# Nanobody design review: a DUF427 domain-containing protein

The target is a DUF427 domain-containing protein from leotiomyceta.

Target sequence: MPHVTATFNGKVIAEAEKWEYVEGNIYFPPDSVDQSVLSKSRLTTSCPWKGMASYYNINVDGKEAQDAAWYYPEPLTDKAAPIKDHVAFCR

Starting nanobody, numbered sequentially along the chain: QVQLQESGGGLVQAGGSLRLSCAASGSVTRFDGMGWYRQAPGKQREFVAISIDGRTYYAGSVKGRFTISRDNAKNTVYLQMNSLEPEDTAVYYCNVNVGIIHYWGQGTQVTVSA

In silico complex, binder last:
């Protein structure tokens, strides 16, 4: 399992040795994400097996991406439990 | 998932050459950038070279001596290192990316003796 980072506007905003991979997305453990660059968005979406996704906006040095990350605070099924509170980033 | 296998490191005398390889395998078959970083003992990791969007970029300290290339059919990036100097001694890390997500190799040691 390789070491992974996520980078936005020249800054490393997430870094993990262990992560989950679901439907083509890297899910970073919550303690591997720089929370200081994230702000909560009011956007939510629904997945039939993962549950309700909540979204973040990303802001780094004045550059902002709206609804650019998401997480599942309350996974709907046991199969989704491993990604609880993990953060994925839009491509 | 992505797996990275680095090879080609070792011990070489100053003025010599080495060729590093990094083969990427797994579910991701295309990468935006493929490149190399290095970290000498007690120093911060520094950029060496990248192949991205059909272009190549180099750190000033290696320009003219190092050549990066990639083989997209093999998902492999290479670093040809010529005219090696003791200051090139470091662990060399493969880095590949898809969008903002970067994958890092475990590193291969290059040691250049006087």
């Amino acid at each position: 399992m390789p070491h992974v980072t996520a980078t936005f506007n020249g800054k490393v905003i997430a870094e993990a040795e262990k992560w989950e991979y679901v439907e083509g997305n890297i899910y970073f453990p919550p303690d591997s994400v720089d929370q200081s660059v994230l702000s909560k968005s009011r956007l939510t979406t629904s997945c039939p097996w993962k549950g309700m996704a909540s979204y973040y906006n990303i802001n780094v040095d004045g550059k902002e991406a709206q609804d650019a990350a998401w997480y599942y605070p309350e996974p709907l099924t046991d199969k989704a439990a491993p990604i609880k509170d993990h953060v994925a980033f839009c491509r | 998932q992505v797996q990275l296998q680095e090879s080609g490191g070792g011990l070489v005398q100053a003025g010599g050459s080495l060729r590093l390889s990094c083969a990427a395998s797994g579910s991701v078959t295309r990468f935006d950038g493929m490149g190399w970083y290095r970290q000498a003992p007690g120093k911060q990791r520094e950029f060496v070279a990248i192949s991205i969007d059909g272009r190549t970029y180099y750190a000033g300290s290696v320009k003219g001596r190092f050549t990066i290339s990639r083989d997209n059919a093999k998902n492999t990036v290479y670093l040809q290192m010529n005219s090696l100097e003791p200051e090139d001694t470091a662990v060399y890390y493969c880095n590949v990316n898809v969008g903002i997500i970067h994958y890092w190799g475990q590193g291969t040691q290059v040691t250049v003796s006087a």

All structures and binding effects described here come from computation, and none is an experimental result.

## The CDR3 strand

Mutating histidine 102 to serine gives a poorer predicted binder than the starting design, which remains the template, or best design so far. His102 hydrogen-bonds backbone to backbone with target Thr5. Serine could do the same, but the mutant has no reliable pose, leaving the cause open.

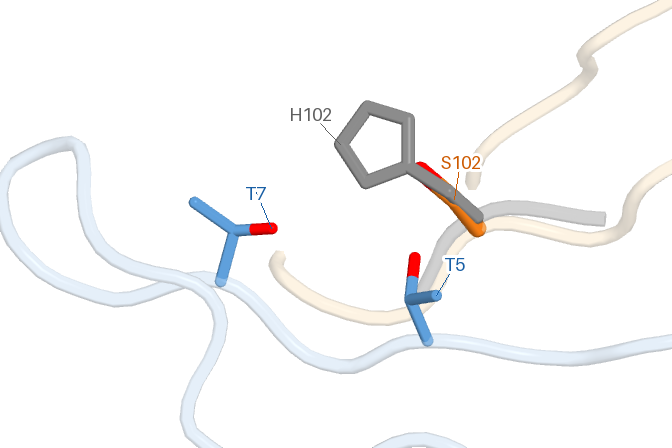
Histidine 102 to serine near target Thr5 and Thr7, with the old side chain gray, the new one orange and target residues blue. These views use one predicted model apiece and draw its polar contacts as dashes; the description keeps to bonds found in a majority of the models.

Valine 28 to phenylalanine with isoleucine 100 to serine is a large predicted loss. In the template, Val28 only grazes target Tyr21, while Ile100 packs against target Ala6, Thr7 and Phe89 and pairs with the Thr7 backbone. The mutant's placement is uncertain, but a small polar serine probably covers that largely nonpolar patch poorly.

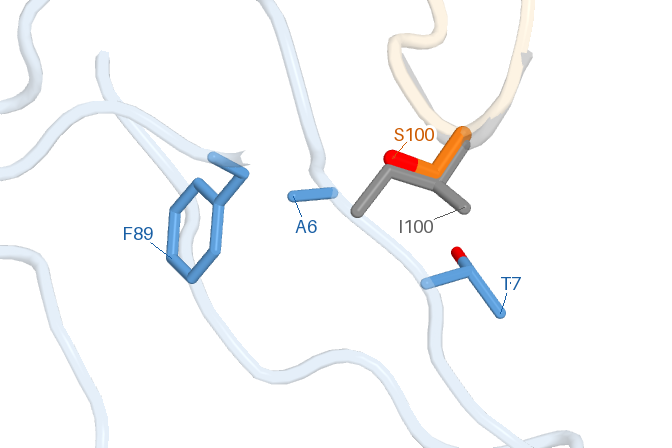
Isoleucine 100 to serine, overlaid on the template's pose, with target Ala6, Thr7 and Phe89.

## Around target Tyr21 and Arg91

With serine 27 to valine and valine 98 to glutamine, the nanobody is predicted to bind more tightly. In CDR1, Val27 rests on target Tyr21, which serine only brushed, and its methyl groups plausibly suit the aromatic ring. In CDR3, Gln98 just reaches target Arg91, where valine had no steady contact. Both mutations enter the template.

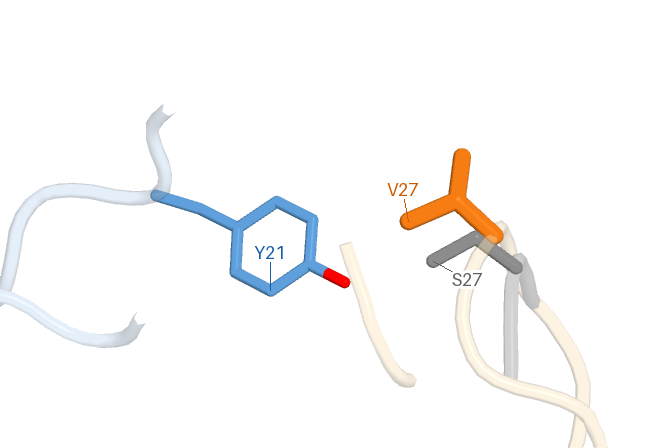
Serine 27 to valine beside target Tyr21.

Glutamine 98 to isoleucine plus tyrosine 103 to phenylalanine ranks higher again, and both are kept. Ile98 packs against target Arg91, whose side chain has a nonpolar stem. Phe103 retains tyrosine's contacts with target Val4 and Ile26 and adds Pro2 and Trp19, which the binder's framework Val2 now touches too. Better hydrophobic packing at either site could explain the gain.

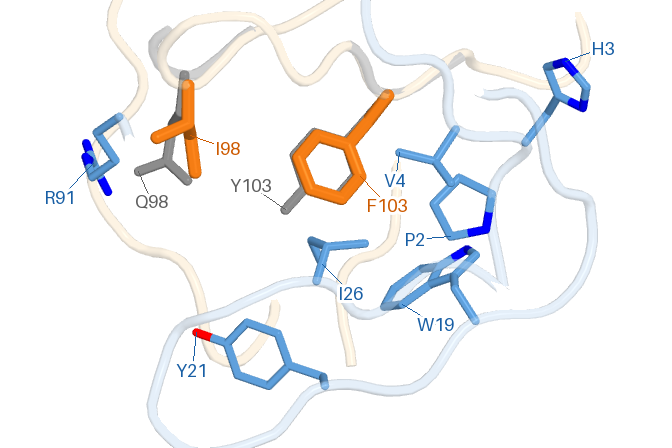
Tyrosine 103 to phenylalanine and glutamine 98 to isoleucine, with target Pro2, Val4, Trp19, Ile26 and Arg91.

## CDR3 along the target's strands

Histidine 102 to methionine is expected to hurt badly. The backbone hydrogen bond to target Thr5 survives, so the contacts do not explain the drop.

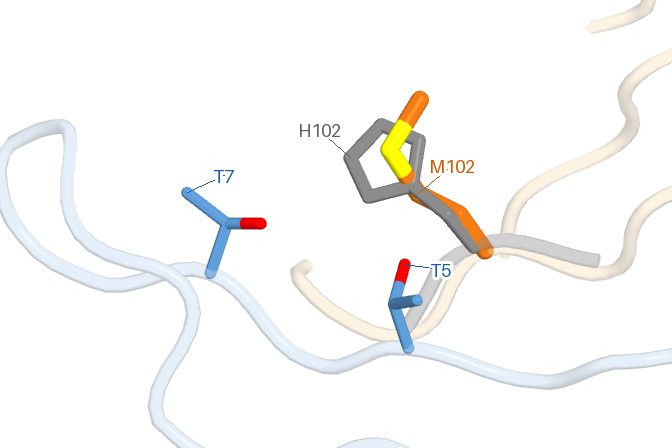
Histidine 102 to methionine near target Thr5 and Thr7.

The mutant combining isoleucine 98 to threonine and phenylalanine 103 to histidine ranks far lower. It cannot be placed with confidence. Both side chains become more polar, which may weaken packing on target Arg91 and on the patch around target Val4 and Ile26.

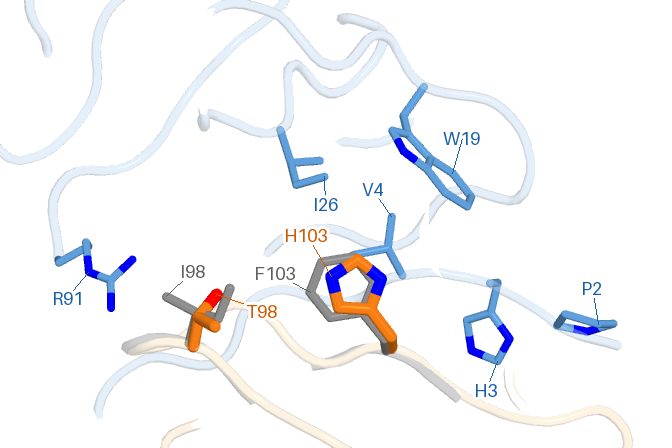
Phenylalanine 103 to histidine and isoleucine 98 to threonine, with target Pro2, Val4, Trp19, Ile26 and Arg91.

Isoleucine 101 to arginine with phenylalanine 103 to leucine is a much poorer predicted binder. No dependable pose emerges. The template's Ile101 lies against target Ala6, Phe28 and Phe89, a greasy surface where a charge would be costly. That makes arginine the likelier cause, although leucine, which replaces the ring near target Trp19, is not tested alone.

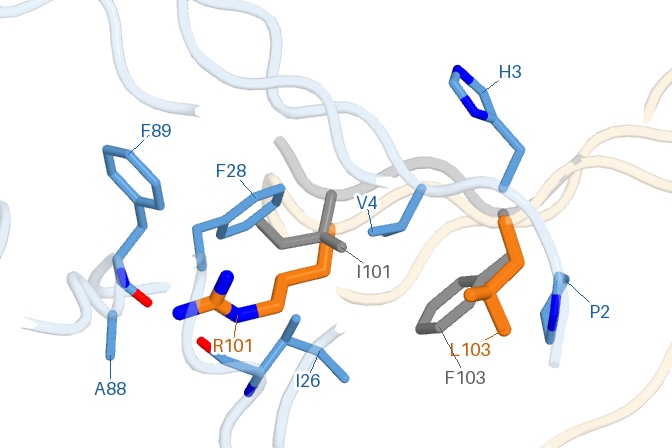
Isoleucine 101 to arginine and phenylalanine 103 to leucine, overlaid on the template's pose, with target Val4, Ile26, Phe28 and Phe89.

A steep predicted loss follows isoleucine 98 to tyrosine and isoleucine 101 to proline. The pose is again unresolved. Proline may distort CDR3 between the residues that pair with target Thr7 and Thr5, and tyrosine brings a bulkier group to target Arg91.

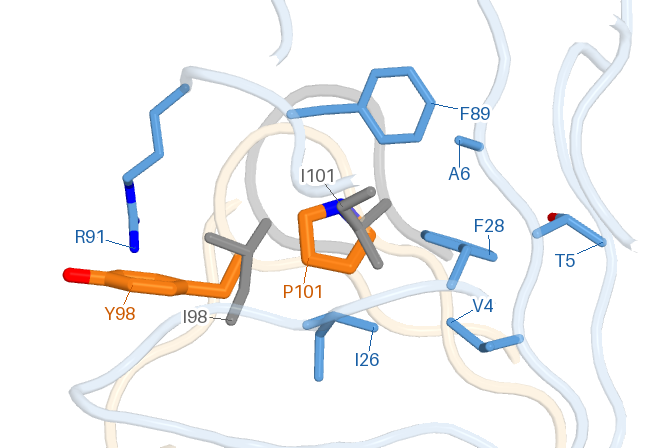
Isoleucine 101 to proline and isoleucine 98 to tyrosine, overlaid on the template's pose, with target Ala6, Phe28, Phe89 and Arg91.

Valine 28 to threonine with isoleucine 101 to asparagine is predicted to bind far more weakly. In this template, Val28 packs on target Tyr21 and Ile101 on the patch around target Phe28. Putting polar groups at both contacts is a plausible cause, though the mutant's pose is too uncertain to confirm it.

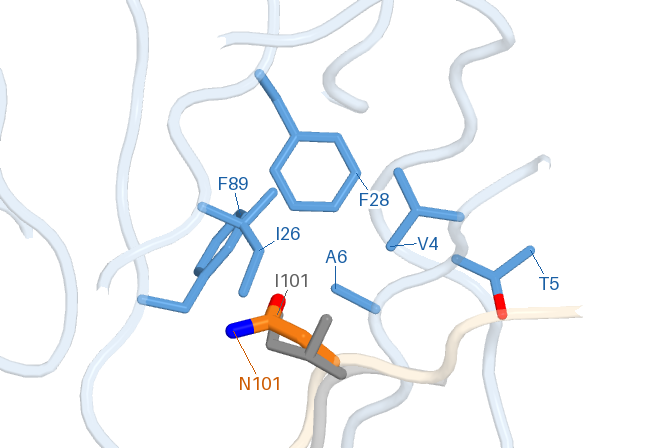
Isoleucine 101 to asparagine, with target Ala6, Ile26, Phe28 and Phe89.

## The CDR loops and the flanks of the site

Together, arginine 30 to aspartate, isoleucine 52 to lysine and histidine 102 to serine give a predicted gain, and all are carried forward. Asp30 forms a salt bridge with target Arg91, where the binder's arginine had no steady contact. Position 52 in CDR2 has no stable target contact before or after, and Ser102 keeps the backbone bond to target Thr5. Since serine alone ranked lower earlier, the new charge pair is the likeliest explanation, though it is not isolated.

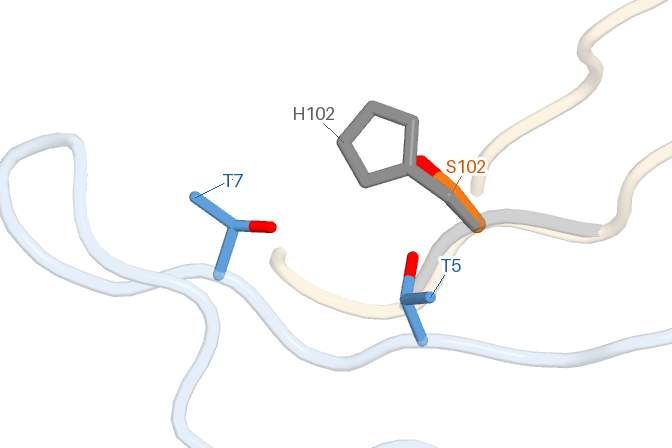
Histidine 102 to serine near target Thr5 and Thr7.

Valine 28 to proline, isoleucine 101 to tyrosine and phenylalanine 103 to tyrosine are expected to hurt considerably. Tyr101 fits against target Val4, Ala6, Ile26 and Phe28 and hydrogen-bonds to the Phe89 backbone, while Tyr103 keeps phenylalanine's contacts. However, the binder's Pro28 and Val27 leave target Tyr21, its Val2 leaves Trp19 and its Ile98 leaves Arg91. These losses on the flanks may outweigh the new central contacts.

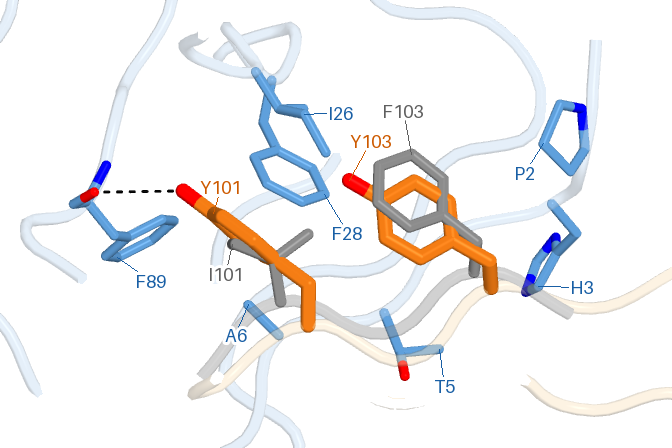
Isoleucine 101 and phenylalanine 103 to tyrosine, with target Pro2, Ala6, Ile26, Phe28 and Phe89.

Valine 28 to leucine with phenylalanine 103 to isoleucine is a better predicted binder and becomes the template. Leu28 stays on target Tyr21, and Ile103 holds target Pro2, Val4 and Ile26 while giving up Trp19. The binder's Ile101 trades target Ala6 for Ile26, and its Val2 loses target Pro2. Meanwhile, target Arg91 gains a salt bridge from the binder's Asp32 and a backbone hydrogen bond involving Asp30. The benefit may come from this reseating.

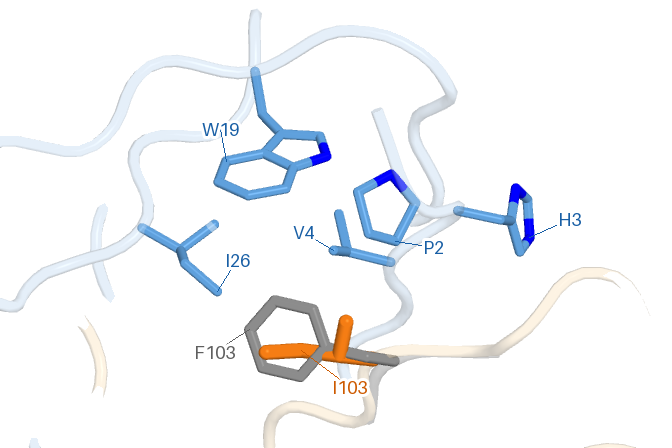
Phenylalanine 103 to isoleucine, with target Pro2, Val4, Trp19 and Ile26.

The mutant with valine 27 to threonine, leucine 28 to phenylalanine and isoleucine 100 to glycine ranks much lower. The new phenylalanine still packs on target Tyr21, but Thr27 only skims it. Gly100 loses the packing on target Ala6 and Phe89 and the backbone bond to Thr7, perhaps because glycine is flexible and has no side chain. The binder's Ile101 regains target Ala6, but the newly acquired bonds to target Arg91 disappear.

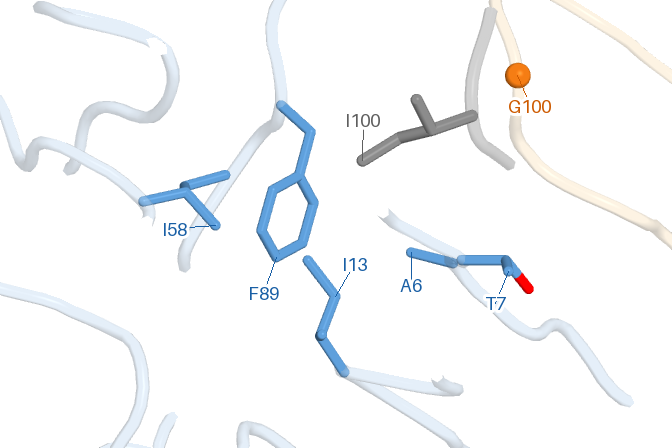
Isoleucine 100 to glycine, with target Ala6, Thr7, Ile13, Ile58 and Phe89.

Isoleucine 100 to leucine plus isoleucine 103 to serine brings a large predicted loss. The model finds no convincing pose. Serine probably leaves target Pro2, Val4 and Ile26 poorly covered. Leucine remains hydrophobic beside target Phe89, but lacks the beta-branching that favors a strand, so either mutation could contribute.

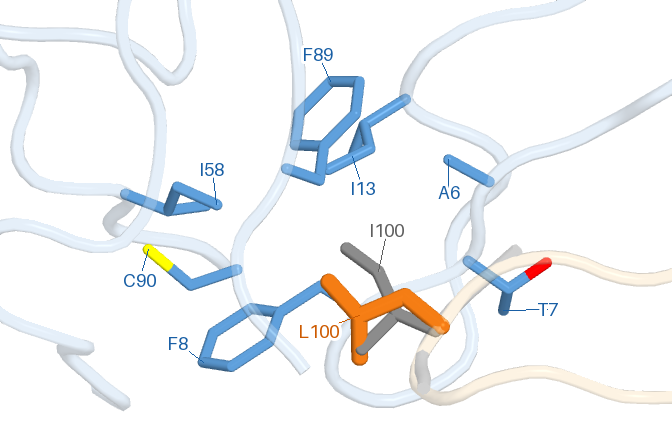
Isoleucine 100 to leucine, with target Ala6, Thr7, Ile13, Ile58 and Phe89.

## CDR3 and the region around target Tyr21

On its own, asparagine 97 to glutamine is expected to help, and it joins the template. Neither residue makes steady contact with the target, yet the binder's Val27 gains a backbone hydrogen bond to target Tyr21. The effect is probably indirect, perhaps through how CDR3 supports CDR1.

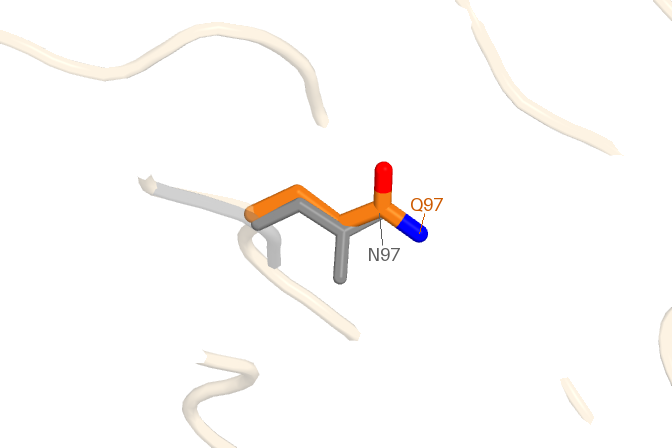
Asparagine 97 to glutamine, with no target residue close enough to draw.

Leucine 28 to serine leaves predicted binding about the same, so leucine stays. By now Leu28 makes only glancing contact with target Tyr21. Ser28 hydrogen-bonds to that tyrosine, including through a backbone contact, but Val27 loses its own bond, and the changes seem to cancel.

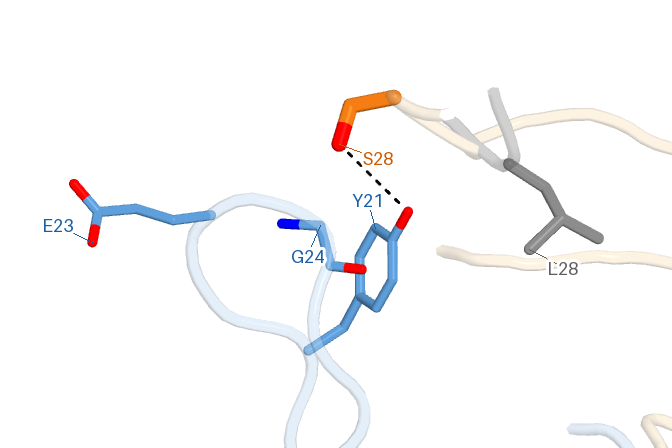
Leucine 28 to serine, with the template overlaid on the new pose, near target Tyr21, Glu23 and Gly24.

With isoleucine 98 to tyrosine and serine 102 to valine, the nanobody is predicted to bind much more weakly. Tyr98 still packs on target Arg91, and adds packing and a hydrogen bond to the backbone of target Gly24. Val102 preserves the pairing with target Thr5. These contacts do not account for the loss.

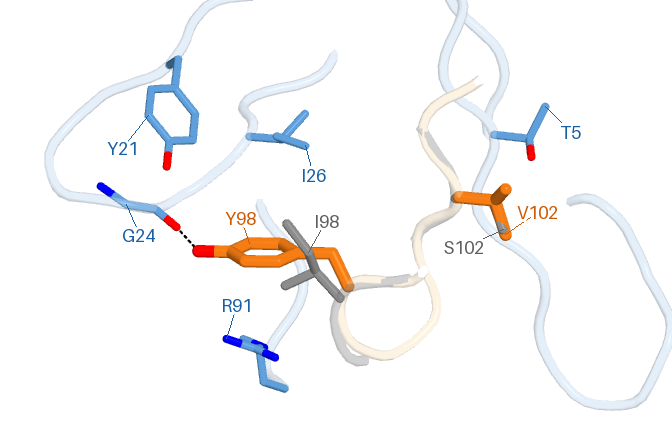
Isoleucine 98 to tyrosine and serine 102 to valine, with target Thr5, Tyr21, Gly24 and Arg91.

## The whole interface

The best design is the template that acquired Gln97. It ranks far higher than the start and has a confidently predicted interface. It carries Val27, Leu28, Asp30, Lys52, Gln97, Ile98, Ser102 and Ile103.

Final sequence: QVQLQESGGGLVQAGGSLRLSCAASGVLTDFDGMGWYRQAPGKQREFVAISKDGRTYYAGSVKGRFTISRDNAKNTVYLQMNSLEPEDTAVYYCNVQIGIISIWGQGTQVTVSA

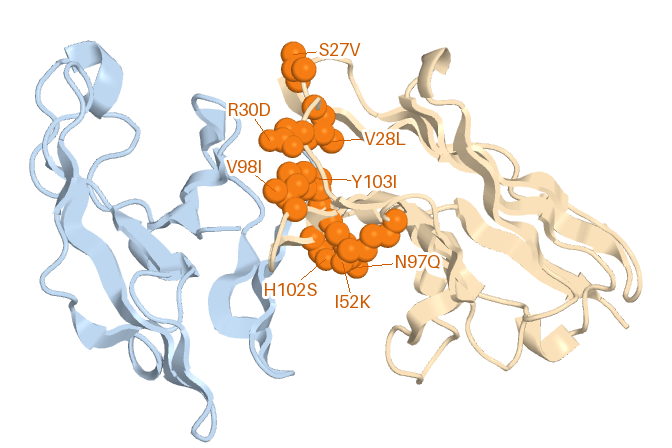
The final complex, with the target pale blue, the binder pale orange and side chains that differ from the start as orange spheres.

The predictions favor a binder that pairs like a strand with the target's N-terminal segment: Ile100 with target Thr7, Ser102 with Thr5 and framework Trp104 with His3. Isoleucines supply the packing, with 100 on target Ala6 and Phe89, 101 on Ile26, Phe28 and Phe89, and 103 on Pro2, Val4 and Ile26. Phenylalanine also serves at 103.

On the flanks, the modelled preference is for Asp30, Asp32 and a hydrophobic Ile98 around target Arg91. Near target Tyr21, it is for Val27, apparently helped by Gln97, with the binder's Val2 covering target Tyr21 and Trp19. Binder position 28 accepts leucine or serine in the final setting.

The predictions argue against polar or charged replacements for the isoleucines at 100, 101 and 103, and against glycine or proline in that strand, although this evidence comes from combined mutations. Methionine at 102 is disfavored on its own, and both mutants with tyrosine at 98 rank far lower despite the extra contacts seen in one.